Mutating a minibinder against an Aquitalea acetyltransferase

The target is a GCN5-related N-acetyltransferase from Aquitalea, possibly a single domain of it. The site comprises its N-terminal strand and the face of a neighbouring helix.

Target sequence: MTIIIRPANYQDVPALTALTEEMGYPSDSQALSERLTMLLGSPDLHQLWVAEIEGEVAGWLHAFWRPLLESPAAVEIGGLAVGLRWRRRGAGRALVHVAERWARTKGATTVTLRAAIHRDEAPDFYQHQGYQLSPGQKTFRKQLGDTH

Starting minibinder, 74 residues: SIILAVYLGGNPEVAFFESADEMAAYLSKLFPSFTPEEIKAMFEEFVREAAEEDEDFDLEEVASELYDELERRR

A model of the two together, with the target as the first chain:
């Protein structure tokens, strides 16, 4: 079974919308298209790939360049989705492989992710690819833009 | 199963295959002047040559060299 990894494009919006809804983030295709435009507009900072199997978009991965003041720059996997009908066919591994190659071209020494983005068997999937669990972190959030 | 990564057209596409047979069948469609058997034989020769030069050769690099050779002979 052949898996093709390629950059996402605007023709993928219907498939990306369906896959993103399936992973638990409902959005209409117009909103997703606007976010896609933002990502594709900064290819030095963001990459979005799709996996094609038998001519169908089976999954996607978003990676981004993350320089930090206090530690070496890294690439972070911002999201990974593989359609339920395409699970366990190697699409996720192929997507991660391409992200790791991109990270090397950026000069990053690490690729990171946060498990909360992936709601399934993510620890086993990533550990089989050489990823190690790091100490936990707390996430704080504040909504901006509201007025009293 | 074996996953071979082949960089098509120098980026941005990458193809992944479970075997050399699958790779050869796919590439023969891109390069119709070559049969799958010819492509597989070329790949195996490239692998033999790489292994003789460096025991720890990079199979992805060899597969990409195969793609480049097919492109040159198109």
């Amino acid at each position: 079974m052949t898996i093709i990894i390629r950059p996402a494009n605007y023709q993928d919006v219907p498939a990306l919308t369906a896959l993103t809804e399936e992973m638990g983030y409902p959005s209409d295709s117009q909103a997703l298209s606007e976010r896609l435009t933002m990502l594709l507009g900064s290819p030095d900072l963001h990459q979005l790939w799709v996996a094609e199997i038998e001519g169908e978009v089976a999954g996607w991965l978003h990676a981004f360049w993350r320089p930090l003041l206090e530690s070496p720059a890294a690439v972070e996997i911002g999201g990974l989705a593989v359609g339920l009908r395409w699970r366990r066919r190697g699409a996720g591994r192929a997507l991660v492989h391409v992200a790791e190659r991109w990270a090397r071209t950026k000069g990053a020494t690490t690729v990171t992710l946060r498990a909360a983005i992936h709601r399934d068997e993510a620890p086993d999937f990533y550990q089989h690819q050489g990823y190690q669990l790091s100490p936990g972190q707390k996430t704080f959030r504040k909504q901006l833009g509201d007025t009293h | 199963s074996i996953i071979l990564a082949v960089y098509l057209g120098g980026n941005p596409e990458v193809a992944f295959f479970e075997s050399a047979d699958e790779m050869a069948a796919y590439l023969s469609k891109l390069f119709p002047s070559f049969t799958p058997e010819e492509i597989k034989a070329m790949f195996e020769e490239f692998v033999r040559e790489a292994a003789e030069e460096d025991e720890d050769f990079d199979l992805e690099e060899v597969a990409s060299e195969l793609y480049d050779e097919l492109e040159r002979r198109r």

Every structure and binding outcome here is computed, and none is measured. Each round applies script-chosen mutations to the parent, meaning the best design so far, and only an improvement replaces it. Mutations always refer to the binder.

Round 1 makes p.Ala5Pro in the first strand, where alanine only grazes target His97. Predicted affinity stands about level with that of the parent, which stays. Proline grazes the same histidine, and binder Glu60 gains packing against target Arg101. Proline often disrupts strands, so its tolerance suggests that the interface asks little of this position.

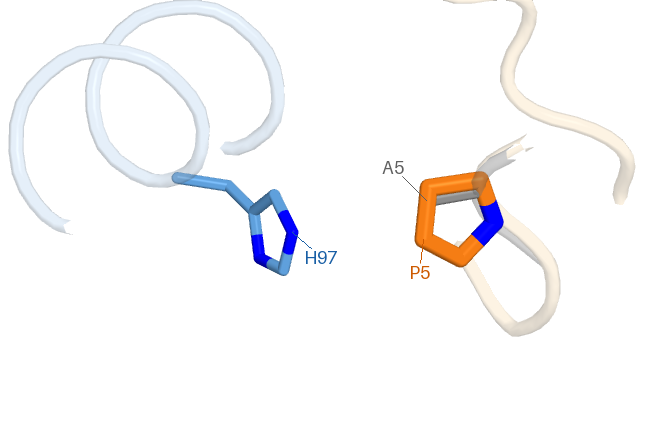
Close-up of p.Ala5Pro with target His97, showing the old side chain in gray, the new one in orange and the target in blue. Each close-up shows one of several predicted models, with close polar atoms joined by dashes; only those that persist from model to model count as bonds in the text.

Round 2 makes p.Phe16Asn in the second strand. Phenylalanine pairs its backbone with target Ile3 and rests against target Ile5, Ala94, His97 and Val98. With p.Phe16Asn, this binder is predicted to grip the target far worse. No reliable bound arrangement emerges, probably because a small polar amide cannot cover this largely nonpolar patch.

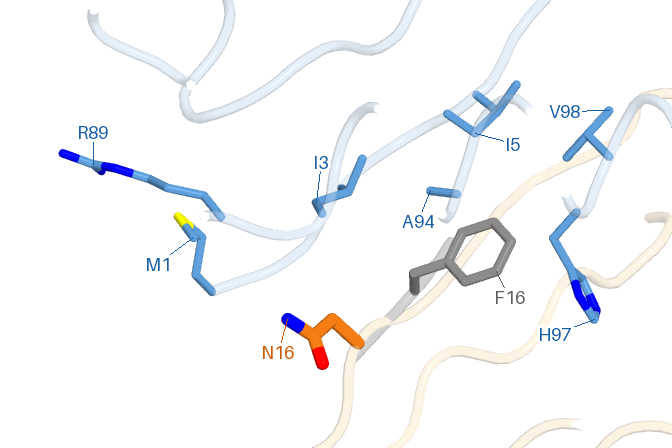
The p.Phe16Asn site, with target residues including Ile3, Ile5, Ala94, His97 and Val98.

Round 3 makes p.Glu18Ala + p.Tyr26Val. The loop glutamate hydrogen-bonds to the backbone of target Met1, while the first-helix tyrosine lies against target Thr2 and Ile4. The variant is expected to associate less readily than the parent. Its placement is uncertain. Alanine lacks a hydrogen-bonding side chain and valine has less reach than tyrosine, so either could contribute.

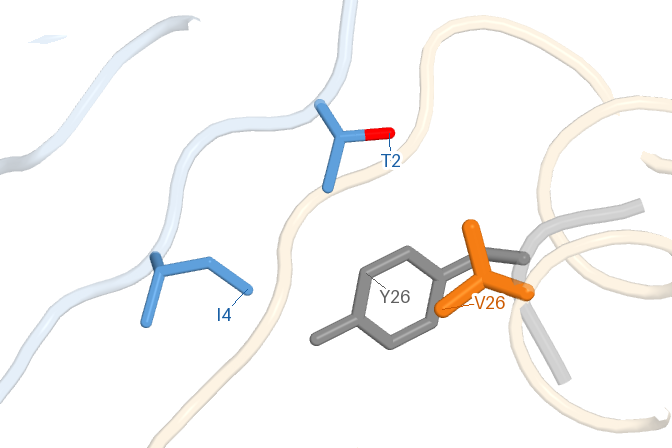
The p.Tyr26Val mutation, with target Thr2 and Ile4.

Round 4 makes p.Phe17Tyr + p.Glu18Tyr, replacing a second-strand ring that touches target Thr2 and the glutamate bonded to target Met1. As I read the prediction, this is a large loss for binding. The model cannot place the variant confidently. Two tyrosines may crowd the target's N-terminus, though their effects cannot be separated.

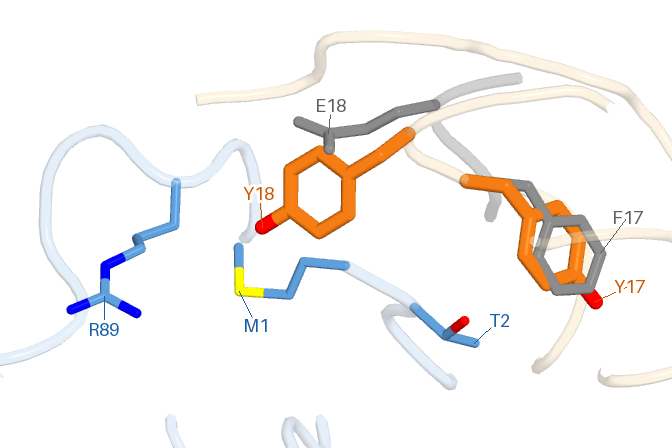
The p.Phe17Tyr + p.Glu18Tyr variant laid onto the parent's pose, with target Met1, Thr2 and Arg89.

Round 5 makes p.Glu18Ile alone, again changing the hydrogen-bond partner of target Met1. For the binder carrying it, predicted association is disfavored relative to the parent. There is no dependable complex to inspect, but isoleucine's side chain cannot hydrogen-bond, which suggests that a polar group is useful here.

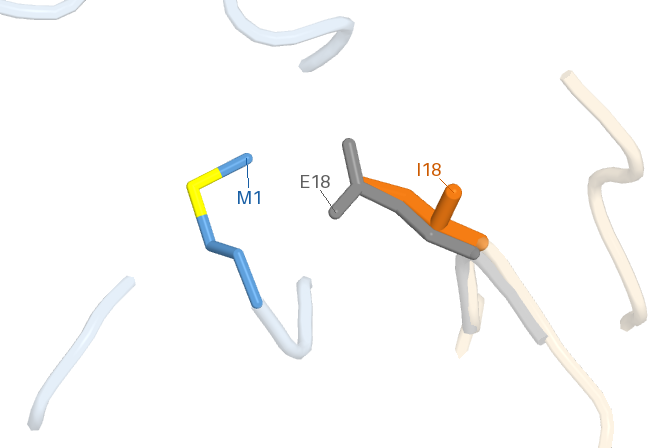
The p.Glu18Ile mutation, with target Met1.

Round 6 makes p.Phe16Asp, replacing the ring that spans target Ile5 and the target helix. For this variant, the computed strength of binding shrinks sharply. No convincing binding mode is found. Aspartate supplies little nonpolar surface, and stripping water from its charge against this patch would probably be costly.

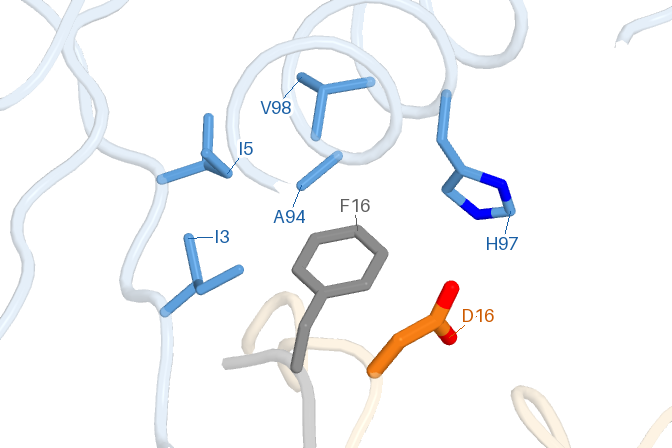
The p.Phe16Asp variant laid onto the parent's pose, with target Ile3, Ile5, Ala94, His97 and Val98.

Round 7 makes p.Val14Met + p.Tyr26Ile. The second-strand valine pairs its backbone with target Ile5 and touches target Val98, and the tyrosine covers target Thr2 and Ile4. Modelled affinity stands far below that of the parent. With the placement unresolved, the cause could be the flexible methionine, the missing ring or both.

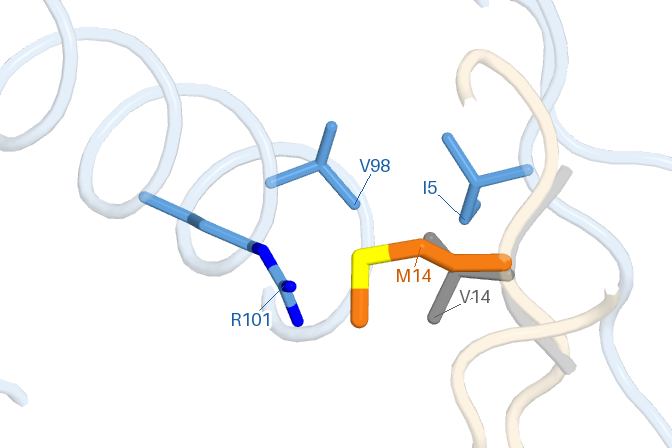
The p.Val14Met mutation, with target Ile5, Val98 and Arg101.

Round 8 makes p.Glu13Val at a loop position that only brushes target Ile4, Ile5 and Arg6. With p.Glu13Val, the binder is predicted to grip better, and it becomes the parent. Valine forms a backbone hydrogen bond with target Ile5 and sits against target Pro7. Its branched side chain favors an extended backbone, which may lengthen the pairing of the strands.

Other contacts rearrange too. Binder Tyr7 switches its hydrogen bond from target Arg101 to His97, binder Pro12 moves from target Pro7 to Ile4, binder Asn11 meets target Pro7, and binder Val14 leaves target Val98.

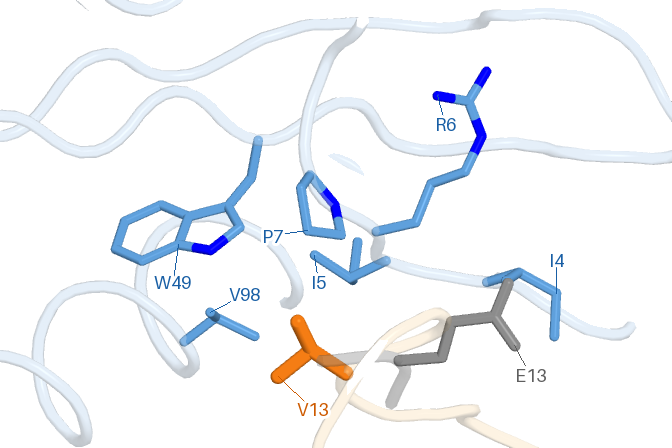
The p.Glu13Val site, with target residues including Ile4, Ile5, Arg6 and Pro7.

Round 9 makes p.Pro12Gly + p.Val14Phe. The loop proline touches target Ile4, and the valine both pairs with and leans on target Ile5. This variant is expected to associate more readily than the parent, and both mutations carry forward. Binder Phe14 keeps the backbone bond and reaches target Val98 and Arg101, while glycine skims target Ile5, Arg6 and Pro7.

Binder Tyr26 gains contact with target Thr2, but binder Tyr7, Asn11 and Val13 lose their respective links to target His97, Pro7 and the Ile5 backbone. The ring plausibly fills space against the helix, although glycine's flexibility may also help.

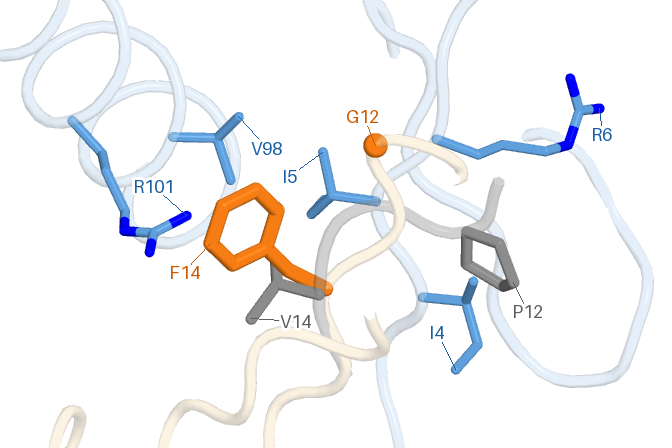
The p.Pro12Gly + p.Val14Phe mutations, with target Ile4, Ile5, Arg6, Val98 and Arg101.

Round 10 makes p.Ile2Phe + p.Ile3Thr + p.Gly12Leu + p.Met23Leu. Binder Ile2 rests on target Ile3 and Gly90, the glycine skims the target strand, and the other two have no lasting contact. Predicted association is strongly disfavored relative to the parent.

The binder shifts. Its Thr3 meets target His97 and hydrogen-bonds to target Arg101, its Phe2 and Leu12 make only glancing contact, and its Leu23 stays unengaged. Binder Val13 gains packing on the target strand, but binder Phe16 trades packing on target Ile5 and Val98 for Ile3, and binder Phe17 leaves target Thr2. The new contacts apparently cannot repay the displacement of those rings.

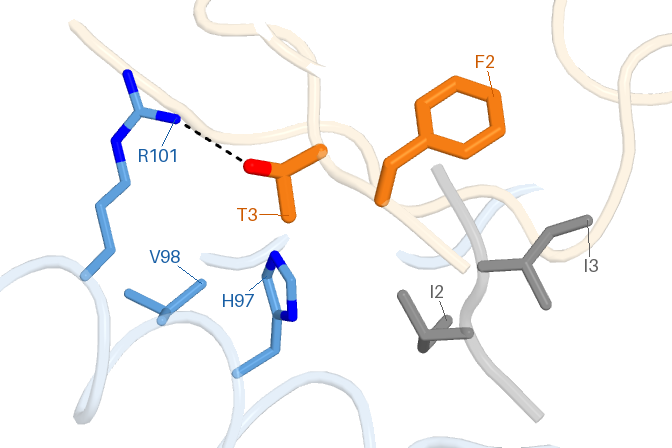
The p.Ile2Phe + p.Ile3Thr mutations, with the parent laid onto the new pose and target His97, Val98 and Arg101 drawn.

Round 11 makes p.Phe14Val + p.Glu22Phe + p.Tyr26Lys + p.Glu60Ser. Binder Phe14 touches target Val98 and Arg101, binder Glu22 hydrogen-bonds to target Met1, and binder Tyr26 covers target Thr2 and Ile4. From the third helix, binder Glu60 hydrogen-bonds to target His97 and forms a salt bridge with target Arg101. I read this as a large predicted loss for binding. No trustworthy complex results, perhaps because both sides of the site lose support at once.

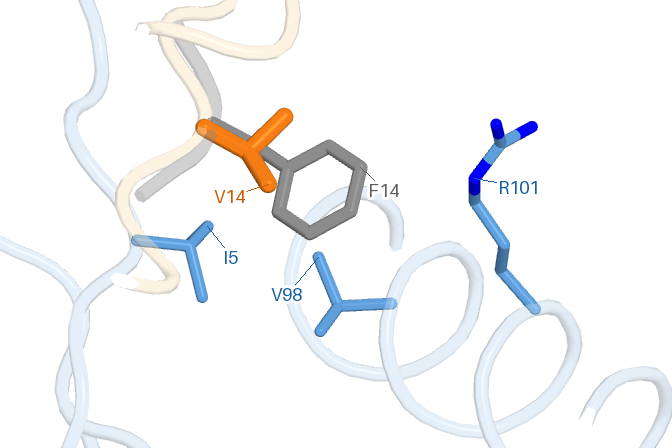
The p.Phe14Val mutation, with target Ile5, Val98 and Arg101.

Round 12 makes p.Phe14Ile, changing only the ring against target Val98 and Arg101. For this binder, modelled association is disfavored relative to the parent. Isoleucine keeps the backbone bond to target Ile5 and the contact with Val98 but misses Arg101, which gains a hydrogen bond from binder Tyr7. A flat ring probably lies along arginine better than a short branched group does.

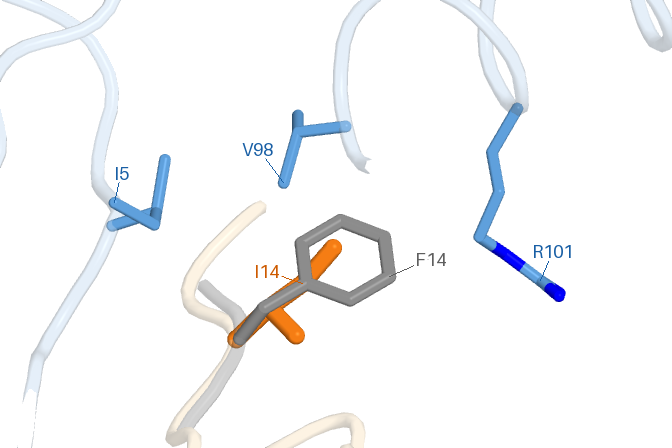
The p.Phe14Ile mutation, with target Ile5, Val98 and Arg101.

Round 13 makes p.Phe16Asp + p.Glu52Asp. The ring occupies the patch around target Ile5 and Val98, whereas the second-helix glutamate has no persistent target contact. The predicted strength of binding shrinks greatly, and the binder cannot be placed reliably. Round 6 suggests that p.Phe16Asp is enough to explain this, so we learn little about its companion.

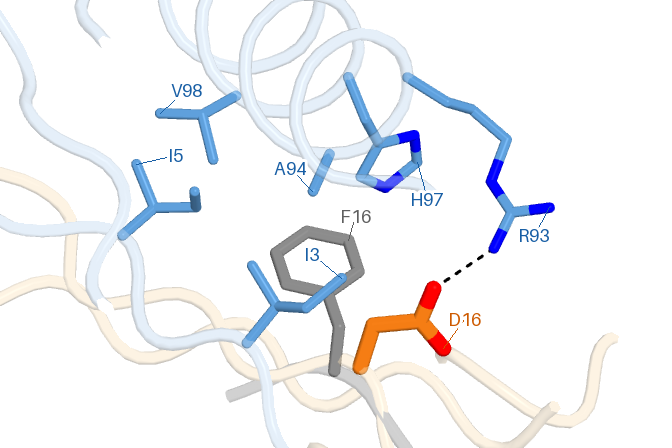
The p.Phe16Asp mutation, with target Ile3, Ile5, Arg93, Ala94, His97 and Val98.

Round 14 makes p.Phe16Trp + p.Glu18Ile, altering that same ring and the hydrogen-bond partner of target Met1. Computed affinity stands far below that of the parent, with no well-defined complex. Since p.Glu18Ile alone costs less, albeit in an earlier parent, tryptophan may be too bulky for this patch.

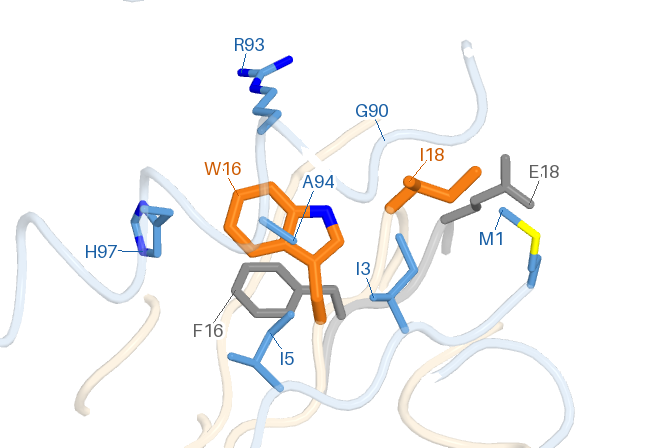
The p.Phe16Trp + p.Glu18Ile sites, with target residues including Met1, Ile3, Ile5, Ala94 and His97.

Round 15 makes p.Phe14Leu, again replacing the ring on target Val98 and Arg101. With leucine, the binder is predicted to grip far worse. Like isoleucine, it keeps the bond to target Ile5 and the contact with Val98 while missing Arg101, consistent with a preference for the ring. The contacts do not explain why leucine fares worse than isoleucine.

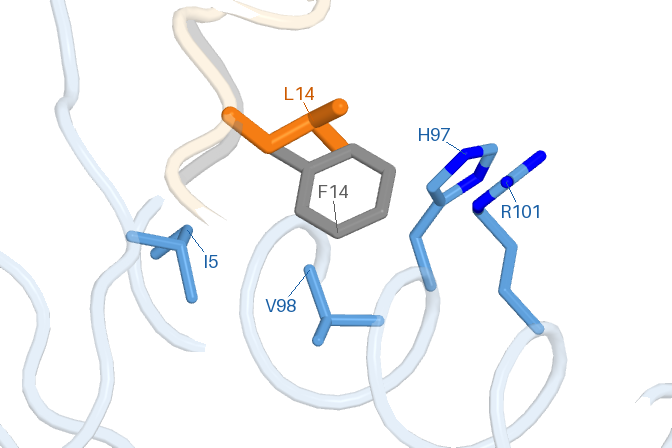
The p.Phe14Leu mutation, with target Ile5, His97, Val98 and Arg101.

Round 16 makes p.Val6Met at a first-strand position with no sustained target contact. The variant is expected to associate more readily than the parent and replaces it. Methionine also stays off the interface, but binder Glu22 gains a hydrogen bond and packing with target Thr2. The benefit may be indirect, through altered packing within the binder.

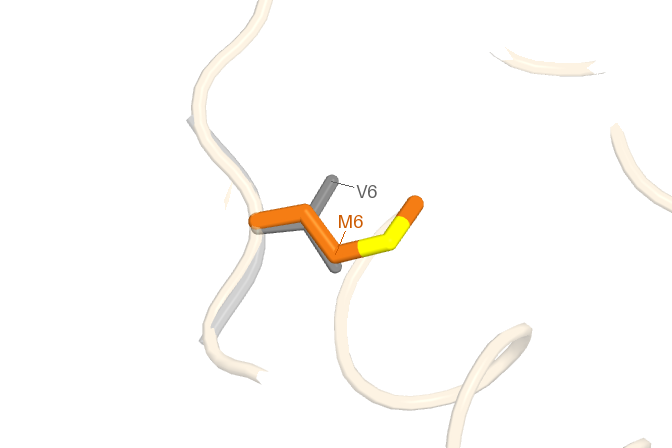
The p.Val6Met mutation, with no target residue close enough to draw.

Round 17 makes p.Ile3Met + p.Tyr7Asn + p.Leu8Met + p.Glu18Asp. The first three positions, in and around the first strand, lack steady target contacts in this parent, and the glutamate bonds to the backbone of target Met1. The way I see it, this is a predicted gain for binding, and all four mutations are kept. Binder Met3 now lies against target Arg93, binder Asp18 preserves the hydrogen bond, and the other two remain unengaged. Methionine may suit the nonpolar stem of arginine, but no single mutation can take the credit.

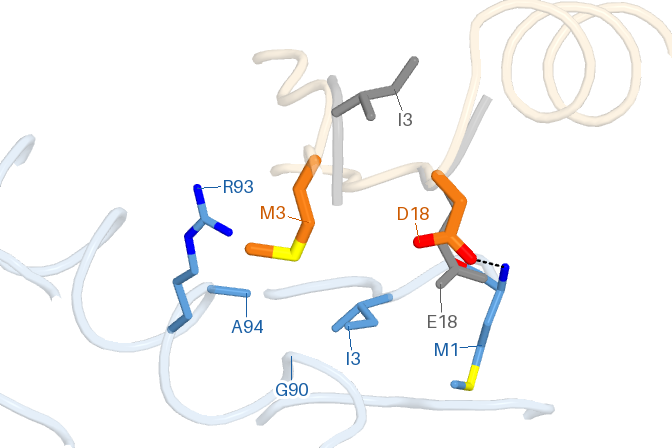
The p.Ile3Met + p.Glu18Asp mutations, with target Met1, Ile3, Gly90, Arg93 and Ala94.

The best design overall carries p.Ile3Met + p.Val6Met + p.Tyr7Asn + p.Leu8Met + p.Pro12Gly + p.Glu13Val + p.Val14Phe + p.Glu18Asp. It is predicted to bind far better than the starting design, and its interface is modelled with confidence.

Final sequence: SIMLAMNMGGNGVFAFFDSADEMAAYLSKLFPSFTPEEIKAMFEEFVREAAEEDEDFDLEEVASELYDELERRR

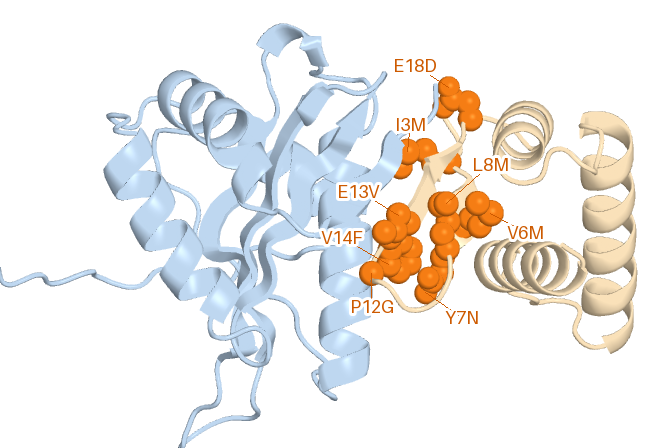
The whole final complex, with the target in pale blue, the binder in pale orange and side chains that differ from the start as orange spheres.

Against this target, the predictions favor a binder strand whose positions 14 and 16 pair with the backbone of target Ile5 and Ile3, each laying a phenylalanine against the target helix. Just before that strand, they prefer valine to glutamate at binder position 13. They also favor methionine over valine at binder position 6, away from the interface.

Around this core, the best model holds the target's N-terminus through hydrogen bonds from binder Asp18 and Glu22 and packing from binder Phe17 and Tyr26. Along the helix, binder Asp58 and Glu60 form salt bridges with target Arg101, the glutamate also engages target His97, and binder Ser1 and Met3 meet target Arg93. Of these surrounding positions only 18 is mutated alone, so the needs of the others are less certain.

The predictions argue against small polar or acidic side chains at binder position 16, isoleucine or leucine in place of binder Phe14, and a nonpolar residue at binder position 18. Tryptophan at binder position 16 and removal of the binder Tyr26 ring also look risky, though that evidence comes only from combined mutations.